The site on this target, a ubiquitin-like domain-containing protein from Sar, poses a mixed chemical problem. Aromatic and aliphatic side chains lie among charged ones, spread over helices, strands and loops, so a binder has to cover greasy surface while still giving polar groups a partner or access to water.

Target sequence: MAAPATAPAMQGAIPFTVTVSKLSGESEDFEGLVADMQMFEFRGRVAKKFEVANFEMLLALGEQTFVPSDDGSSLSELGIGEGSTLVICVMSWVRDLVGSWEPAREDRSEWMAGLKIAEDGTFVCKSGCITDGVLRVLSVSQRQINLKRTCVDPNDHVFLVDEQGGVMKGRCTQSGQTYTLTKQP

Starting design, a 67-residue helical minibinder: GLSRAELIALFHKFLAYYADDFTAEQRRLAVRRYRELLEAKEADGEGEVTEYEFARDFFAILKEVRQ

Backbone model:
């Protein structure tokens, strides 16, 4: 009786190459990839090579856009293999969110006072109670982001970023309370 | 290498980024499972946790908790 249990693991060890290209045509090859590599690791290599942060880049294979929930999947599960060509889009409007933000003067006791977004996509606030979290992009086309706190607090905030990048308008998804934030010089 | 406290803090950041749909109970369970995994690694004398090892453990715990 044959024991074929090793075949999938051996497939995962065969190295392959993927090309990642900007829409401009500039491209980079990524060699030594294996089928069972997590998308998280591959995304990290791409981010490093193109010198961008994960939260500001979008990867696609054909019509398939890879979202954060894909990062726990293997490359083979996502259809990425030998000779694949992916497209990278770097969202400069997301990178431009880095910096300090303050709420409009209404409701000065709110959660968002002293908001500072860091280059790695993390944030902190100083509104009488210091909190921290992560920025997530929810819609590229609508310029929509989420400020998600790391505590078990249900208070999530969703914002639309204006075309100039200096104003965000949004709300707490739990309470419905609205906010206008302006970027500080 | 990252300390146990730094790894737990990183785990909370990963939960916020990757598991925004988790309830408070699911978040507590995931953190508990990660602490147990770290204790087991110390008992086995394993070395420093790499970024990719952290990510593999994190996503494995997410799958476990979502079931």
């Amino acid at each position: 009786m044959a024991a074929p249990a090793t075949a999938p693991a051996m497939q995962g060890a065969i190295p392959f190459t993927v090309t990642v290209s900007k829409l401009s045509g500039e491209s980079e090859d990524f060699e030594g990839l294996v089928a069972d590599m997590q998308m998280f690791e591959f995304r990290g290599r791409v981010a490093k090579k193109f010198e961008v942060a994960n939260f500001e880049m979008l990867l696609a294979l054909g019509e398939q856009t890879f979202v954060p929930s894909d990062d726990g999947s293997s490359l083979s599960e996502l259809g990425i293999g030998e000779g694949s060509t992916l497209v990278i889009c770097v969202m400069s409007w997301v990178r431009d969110l880095v910096g300090s933000w303050e709420p409009a003067r209404e409701d000065r006791s709110e959660w968002m006072a002293g908001l500072k977004i860091a280059e790695d996509g993390t944030f902190v606030c100083k509104s009488g109670c210091i909190t921290d979290g992560v920025l997530r992009v929810l819609s590229v086309s609508q310029r929509q982001i989420n400020l998600k706190r790391t505590c078990v607090d249900p208070n999530d905030h969703v914002f639309l970023v204006d075309e100039q990048g200096g104003v965000m308008k949004g709300r707490c998804t739990q309470s419905g309370q609205t906010y206008t934030l302006t970027k500080q010089p | 290498g990252l300390s146990r406290a730094e790894l737990i803090a990183l785990f909370h950041k990963f939960l916020a980024y990757y598991a925004d749909d988790f309830t408070a109970e699911q978040r507590r369970l995931a953190v508990r499972r990660y602490r147990e995994l770290l204790e087991a690694k110390e008992a086995d004398g394993e070395g420093e946790v790499t970024e990719y090892e952290f990510a593999r453990d994190f996503f494995a715990i997410l799958k476990e908790v979502r079931q």

All structures and binding effects described here are computed, and none has been measured.

At the start, binder helix 1 lays K13, A16, Y17 and Y18 across the target, and F14 reaches target F40. Helix 3 meets the same phenylalanine through Y52, A55 and F59. Every mutation is in the binder, and each mutant is made from and compared with the best design so far.

What happens with D20P and A55G?

Prediction: The mutant is expected to be a stronger binder. In the binder's loop, D20 forms a salt bridge with target R136. Proline gives this up, but lies against both R136 and target K148, with a backbone hydrogen bond to K148. Its ring may steady the loop. In helix 3, G55 only grazes target F40, which alanine rests on. Elsewhere, binder Y52 leaves F40, and binder R27 gains a hydrogen bond to the backbone of target T150. Both mutations are kept, their separate effects unknown.

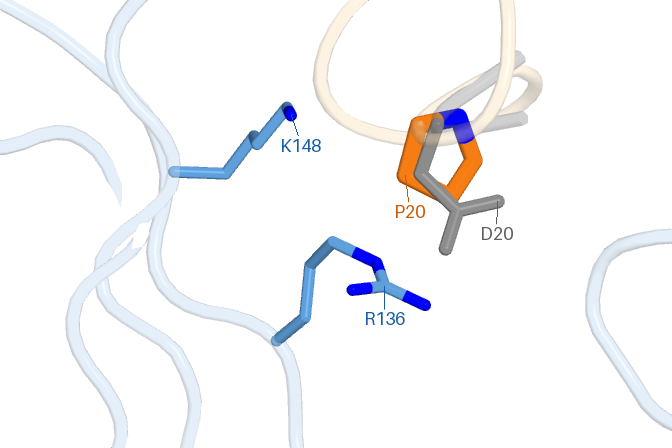
D20P beside target R136 and K148, with the old side chain gray, the new one orange and target residues blue. In every panel, a dashed line is a polar contact in that particular model; the discussion ignores those that don't recur across predictions.

How do F14M and F59Y fare?

Prediction: Predicted affinity decreases sharply, and no reliable complex emerges. Both phenylalanines touch target F40, and F59 also meets target Q38, D71 and G72. A tyrosine hydroxyl might crowd that spot, but either mutation could be responsible.

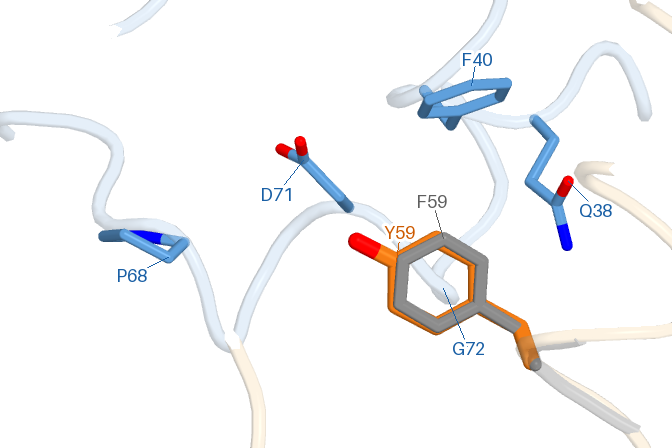
F59Y laid onto the earlier pose, near target F40, D71 and G72.

What about F14P with Y17F?

Prediction: The pair is expected to reduce affinity greatly, and the binding mode becomes uncertain. Proline tends to break helices and here replaces a contact with target F40. That could mask any effect of removing the hydroxyl from Y17, which sits against target P68, V134 and R136.

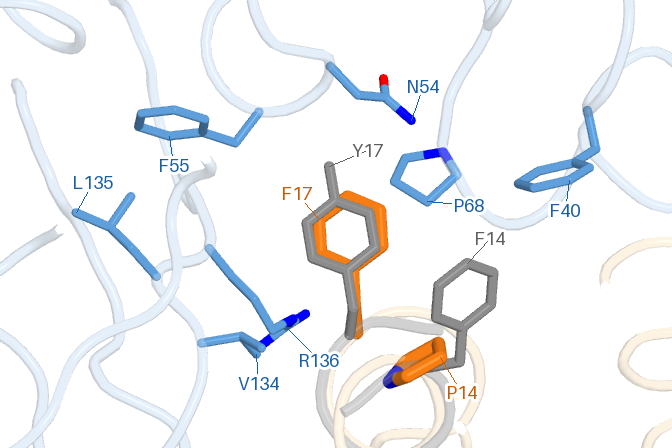
Y17F and F14P laid onto the earlier pose, near target F40, P68, V134 and R136.

What follows from G55E and F59M?

Prediction: A much weaker binder is expected, with no dependable placement. Glutamate puts bulk and charge where glycine just brushes target Q38 and F40, and methionine replaces the flat ring next to F40. Either could spoil the fit.

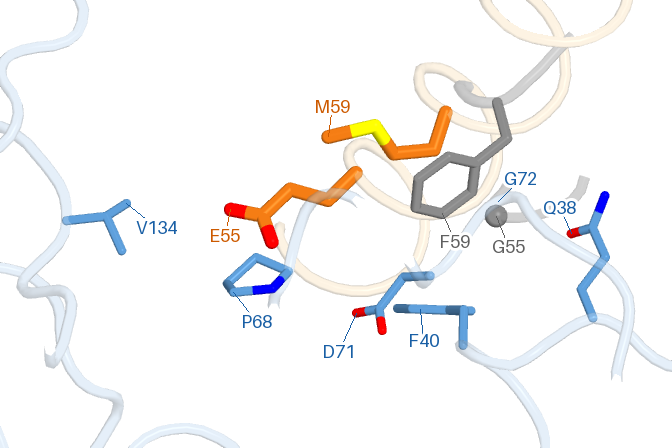
F59M and G55E near target Q38, F40, D71 and G72.

How does the binder respond to Y17L, E51L and G55N?

Prediction: Predicted affinity falls steeply, and the complex is left undefined. Branched leucine may not reproduce the broad contact of Y17 with target P68, V134 and R136. The other mutations alter helix 3 residues that only skim target F40.

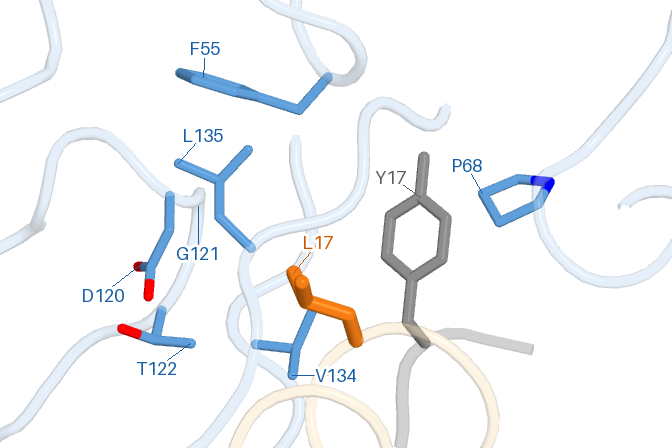
Y17L near target F55, P68 and V134.

What do K13Q, Y52K and F59Y do?

Prediction: They are expected to reduce affinity severely, again without a trustworthy pose. Before mutation, K13 touches target T122 and Y52 touches target E41. F59Y has now appeared in two heavy losses, which casts suspicion on the hydroxyl without isolating it.

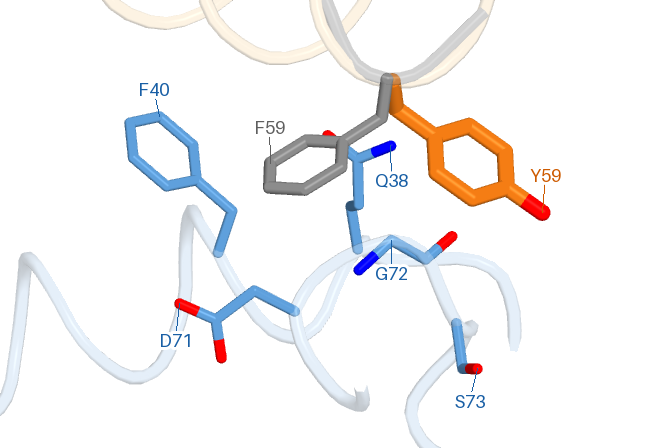
F59Y laid onto the earlier pose, near target Q38, F40 and D71.

What is the effect of Y17M and Y18N?

Prediction: This mutant is expected to be a far weaker binder, and it cannot be placed with confidence. Both rings lie against target P68, and Y18 hydrogen-bonds to target D71. Asparagine is polar too, but probably too short to do the same job.

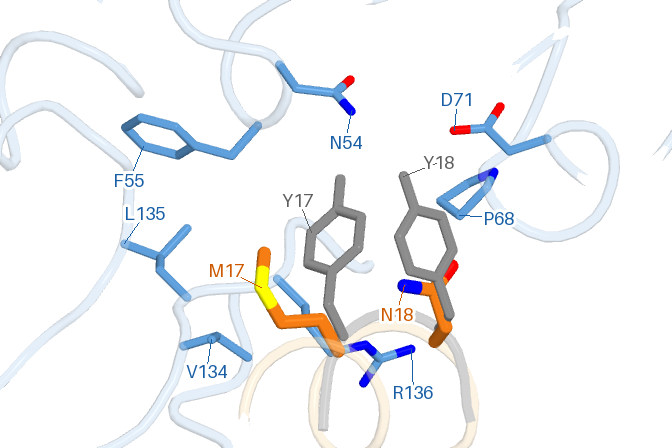
Y17M and Y18N laid onto the earlier pose, near target P68, D71 and V134.

Where do R27Q, A40R and Y52A lead?

Prediction: Predicted affinity increases. In helix 2, Q27 gives up arginine's hydrogen bond to target T150 and makes only glancing contact with T150 and target V152. Binder position 40 has no lasting contact before or after, and A52 still touches target E41. These contacts do not explain the gain, though losing a positive charge near target K148 may help. All three mutations carry forward.

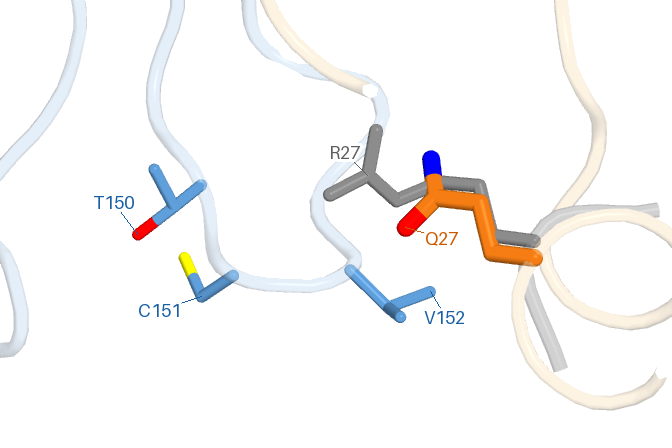
R27Q beside target T150, C151 and V152.

How about F59S with K63H?

Prediction: A large decrease in predicted affinity results, with no credible binding mode. K63 has no persistent target contact, so the likelier cause is small, polar serine replacing the ring that covers target F40, D71 and G72.

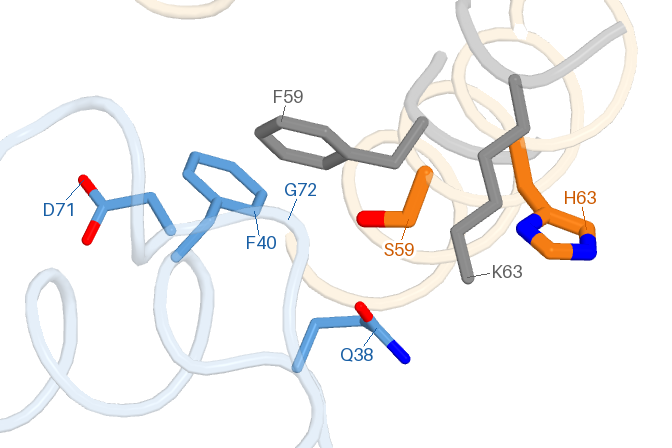
F59S and K63H with target Q38, F40, D71 and G72.

What comes of F14M and E51H?

Prediction: The combination is expected to enhance affinity. M14 and H51 both keep contact with target F40, although the salt bridge from E51 to target K48 is lost. Binder Y18 now also reaches F40 and hydrogen-bonds to target N54, perhaps because flexible methionine leaves it room. Both mutations are retained. Since M14 is tolerated here, F59Y looks the likelier cause of their earlier joint loss.

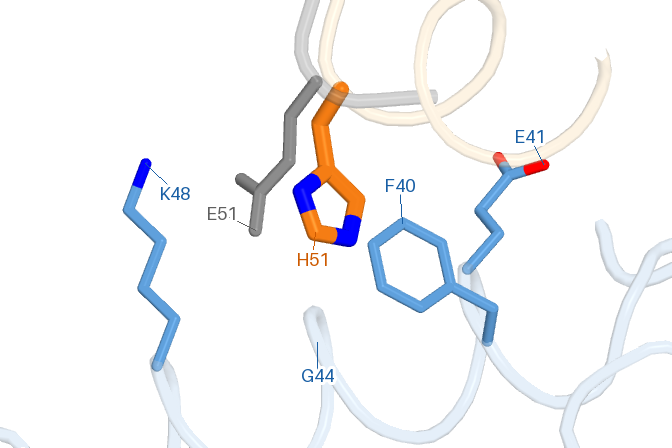
E51H near target F40, E41 and K48.

What happens with H51L and G55K?

Prediction: Predicted affinity decreases greatly. K55 rests on target F40, but L51, M14 and Y18 of the binder all lose touch with that ring, and binder K13 leaves target T122. A long side chain at 55 may wedge the surfaces apart.

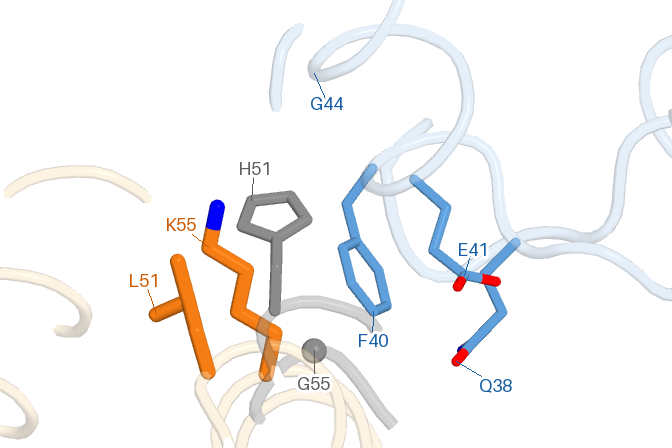
G55K and H51L near target Q38, F40 and E41.

How do K13L, P20A and A24K compare?

Prediction: A weaker binder is expected. L13 keeps lysine's contacts with target T122 and V134 and adds T150. A20 preserves the backbone hydrogen bond to target K148, and K24, like alanine, touches target V152. The contacts offer no explanation, though a looser loop or added charge near this basic patch might.

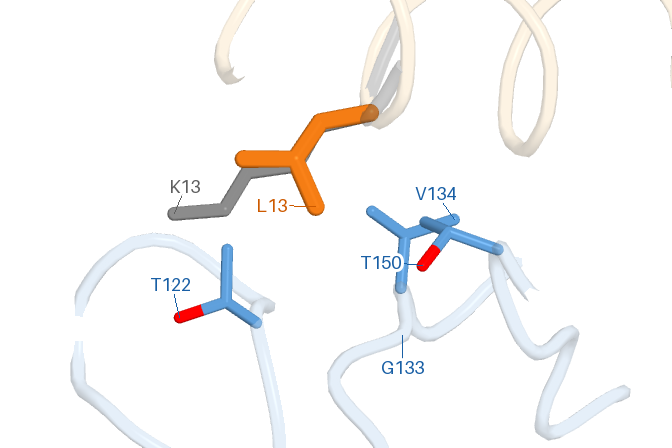
K13L beside target T122, V134 and T150.

And K13S with F59M?

Prediction: These are expected to reduce affinity drastically, leaving the pose unresolved. Serine probably cannot span target T122 and V134 as lysine does. Methionine is nonpolar, but may lack the shape that F59 presents to target F40.

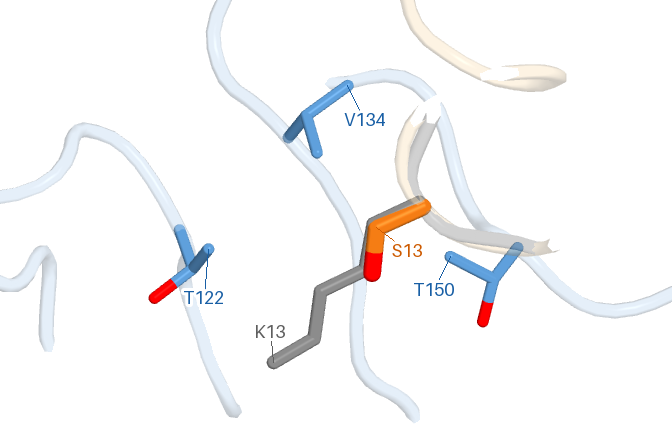
K13S laid onto the earlier pose, near target T122, V134 and T150.

What do P20Y and G55I bring?

Prediction: The mutant is expected to be a much weaker binder. Y20 stays on target R136 but loses K148 and the backbone hydrogen bond. I55 meets target F40, while binder H51 leaves it and Y18 loses its bond to target N54. Binder K13 also slips off target V134 as R28 gains target V152, suggesting that the added bulk shifts the binder.

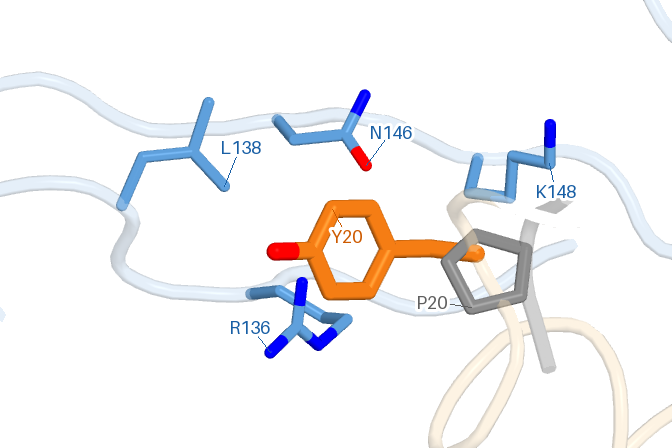
P20Y near target R136 and K148.

What results from Y17D, Q27I and F54I?

Prediction: Predicted affinity drops a long way. D17 keeps a backbone hydrogen bond to target R136 and adds a salt bridge, but no longer covers target P68 and V134. The charge pair apparently cannot replace the ring. I27 still touches target V152, I54 loses a faint contact with target F40, and binder Y18 loses its bond to target N54.

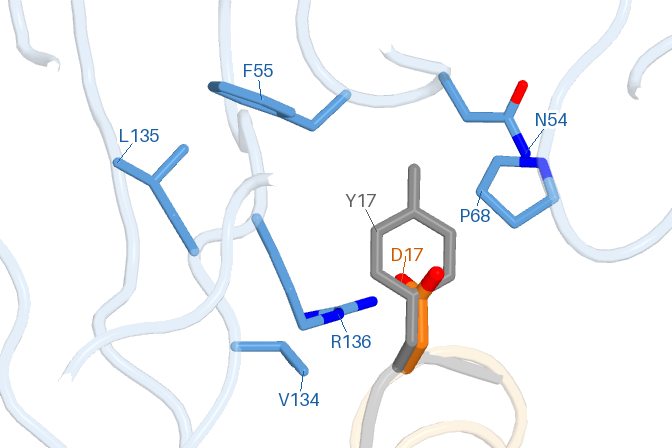
Y17D near target P68, V134 and R136.

How do K13L and A16L perform?

Prediction: They are expected to reduce affinity greatly. Where A16 touches just target T150, leucine also reaches V134, K148 and R149. Yet L13 loses target T122, and the bond from binder Y18 to target N54 disappears again. The larger residue at 16 may push helix 1 out of position.

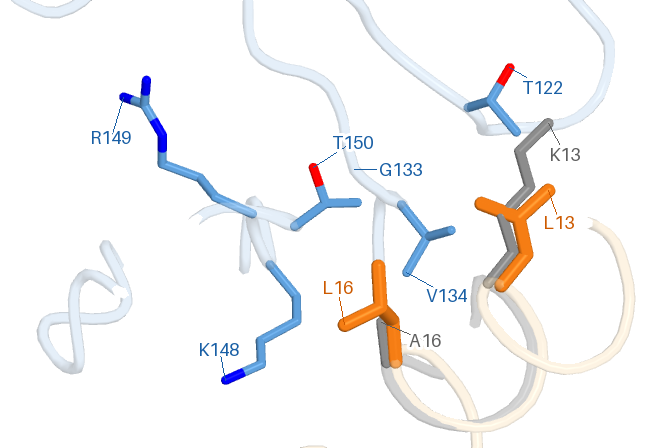
A16L and K13L near target T122, V134, K148 and T150.

The best design overall carries F14M, D20P, R27Q, A40R, E51H, Y52A and A55G. It is expected to be a far stronger binder than the start, and its interface is modelled with confidence.

Final design: GLSRAELIALFHKMLAYYAPDFTAEQQRLAVRRYRELLERKEADGEGEVTHAEFGRDFFAILKEVRQ

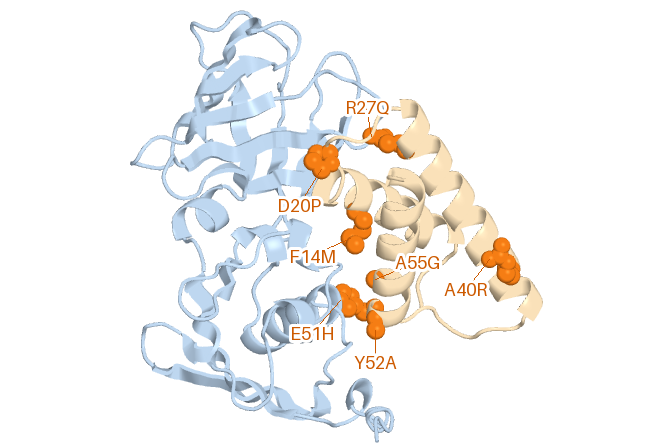
The final complex, with the target pale blue, the binder pale orange and side chains that differ from the start as orange spheres.

Because mutations always come in groups, what this target wants is an inference. The predictions favor surrounding target F40 with the binder's flexible M14, aromatic Y18 and F59, and H51, while position 55 stays tiny. They favor tyrosine at 17 over target P68 and V134, and tyrosine at 18 hydrogen-bonding to target N54 and D71. Along the target's strands and the adjoining loop, they favor the long K13, a small A16, proline at 20 with its backbone bonded to target K148, and neutral Q27. They argue against replacing Y17, Y18 or F59, putting proline in helix 1, adding bulk at 16, 20 or 55, and trading aromatic contact for a salt bridge.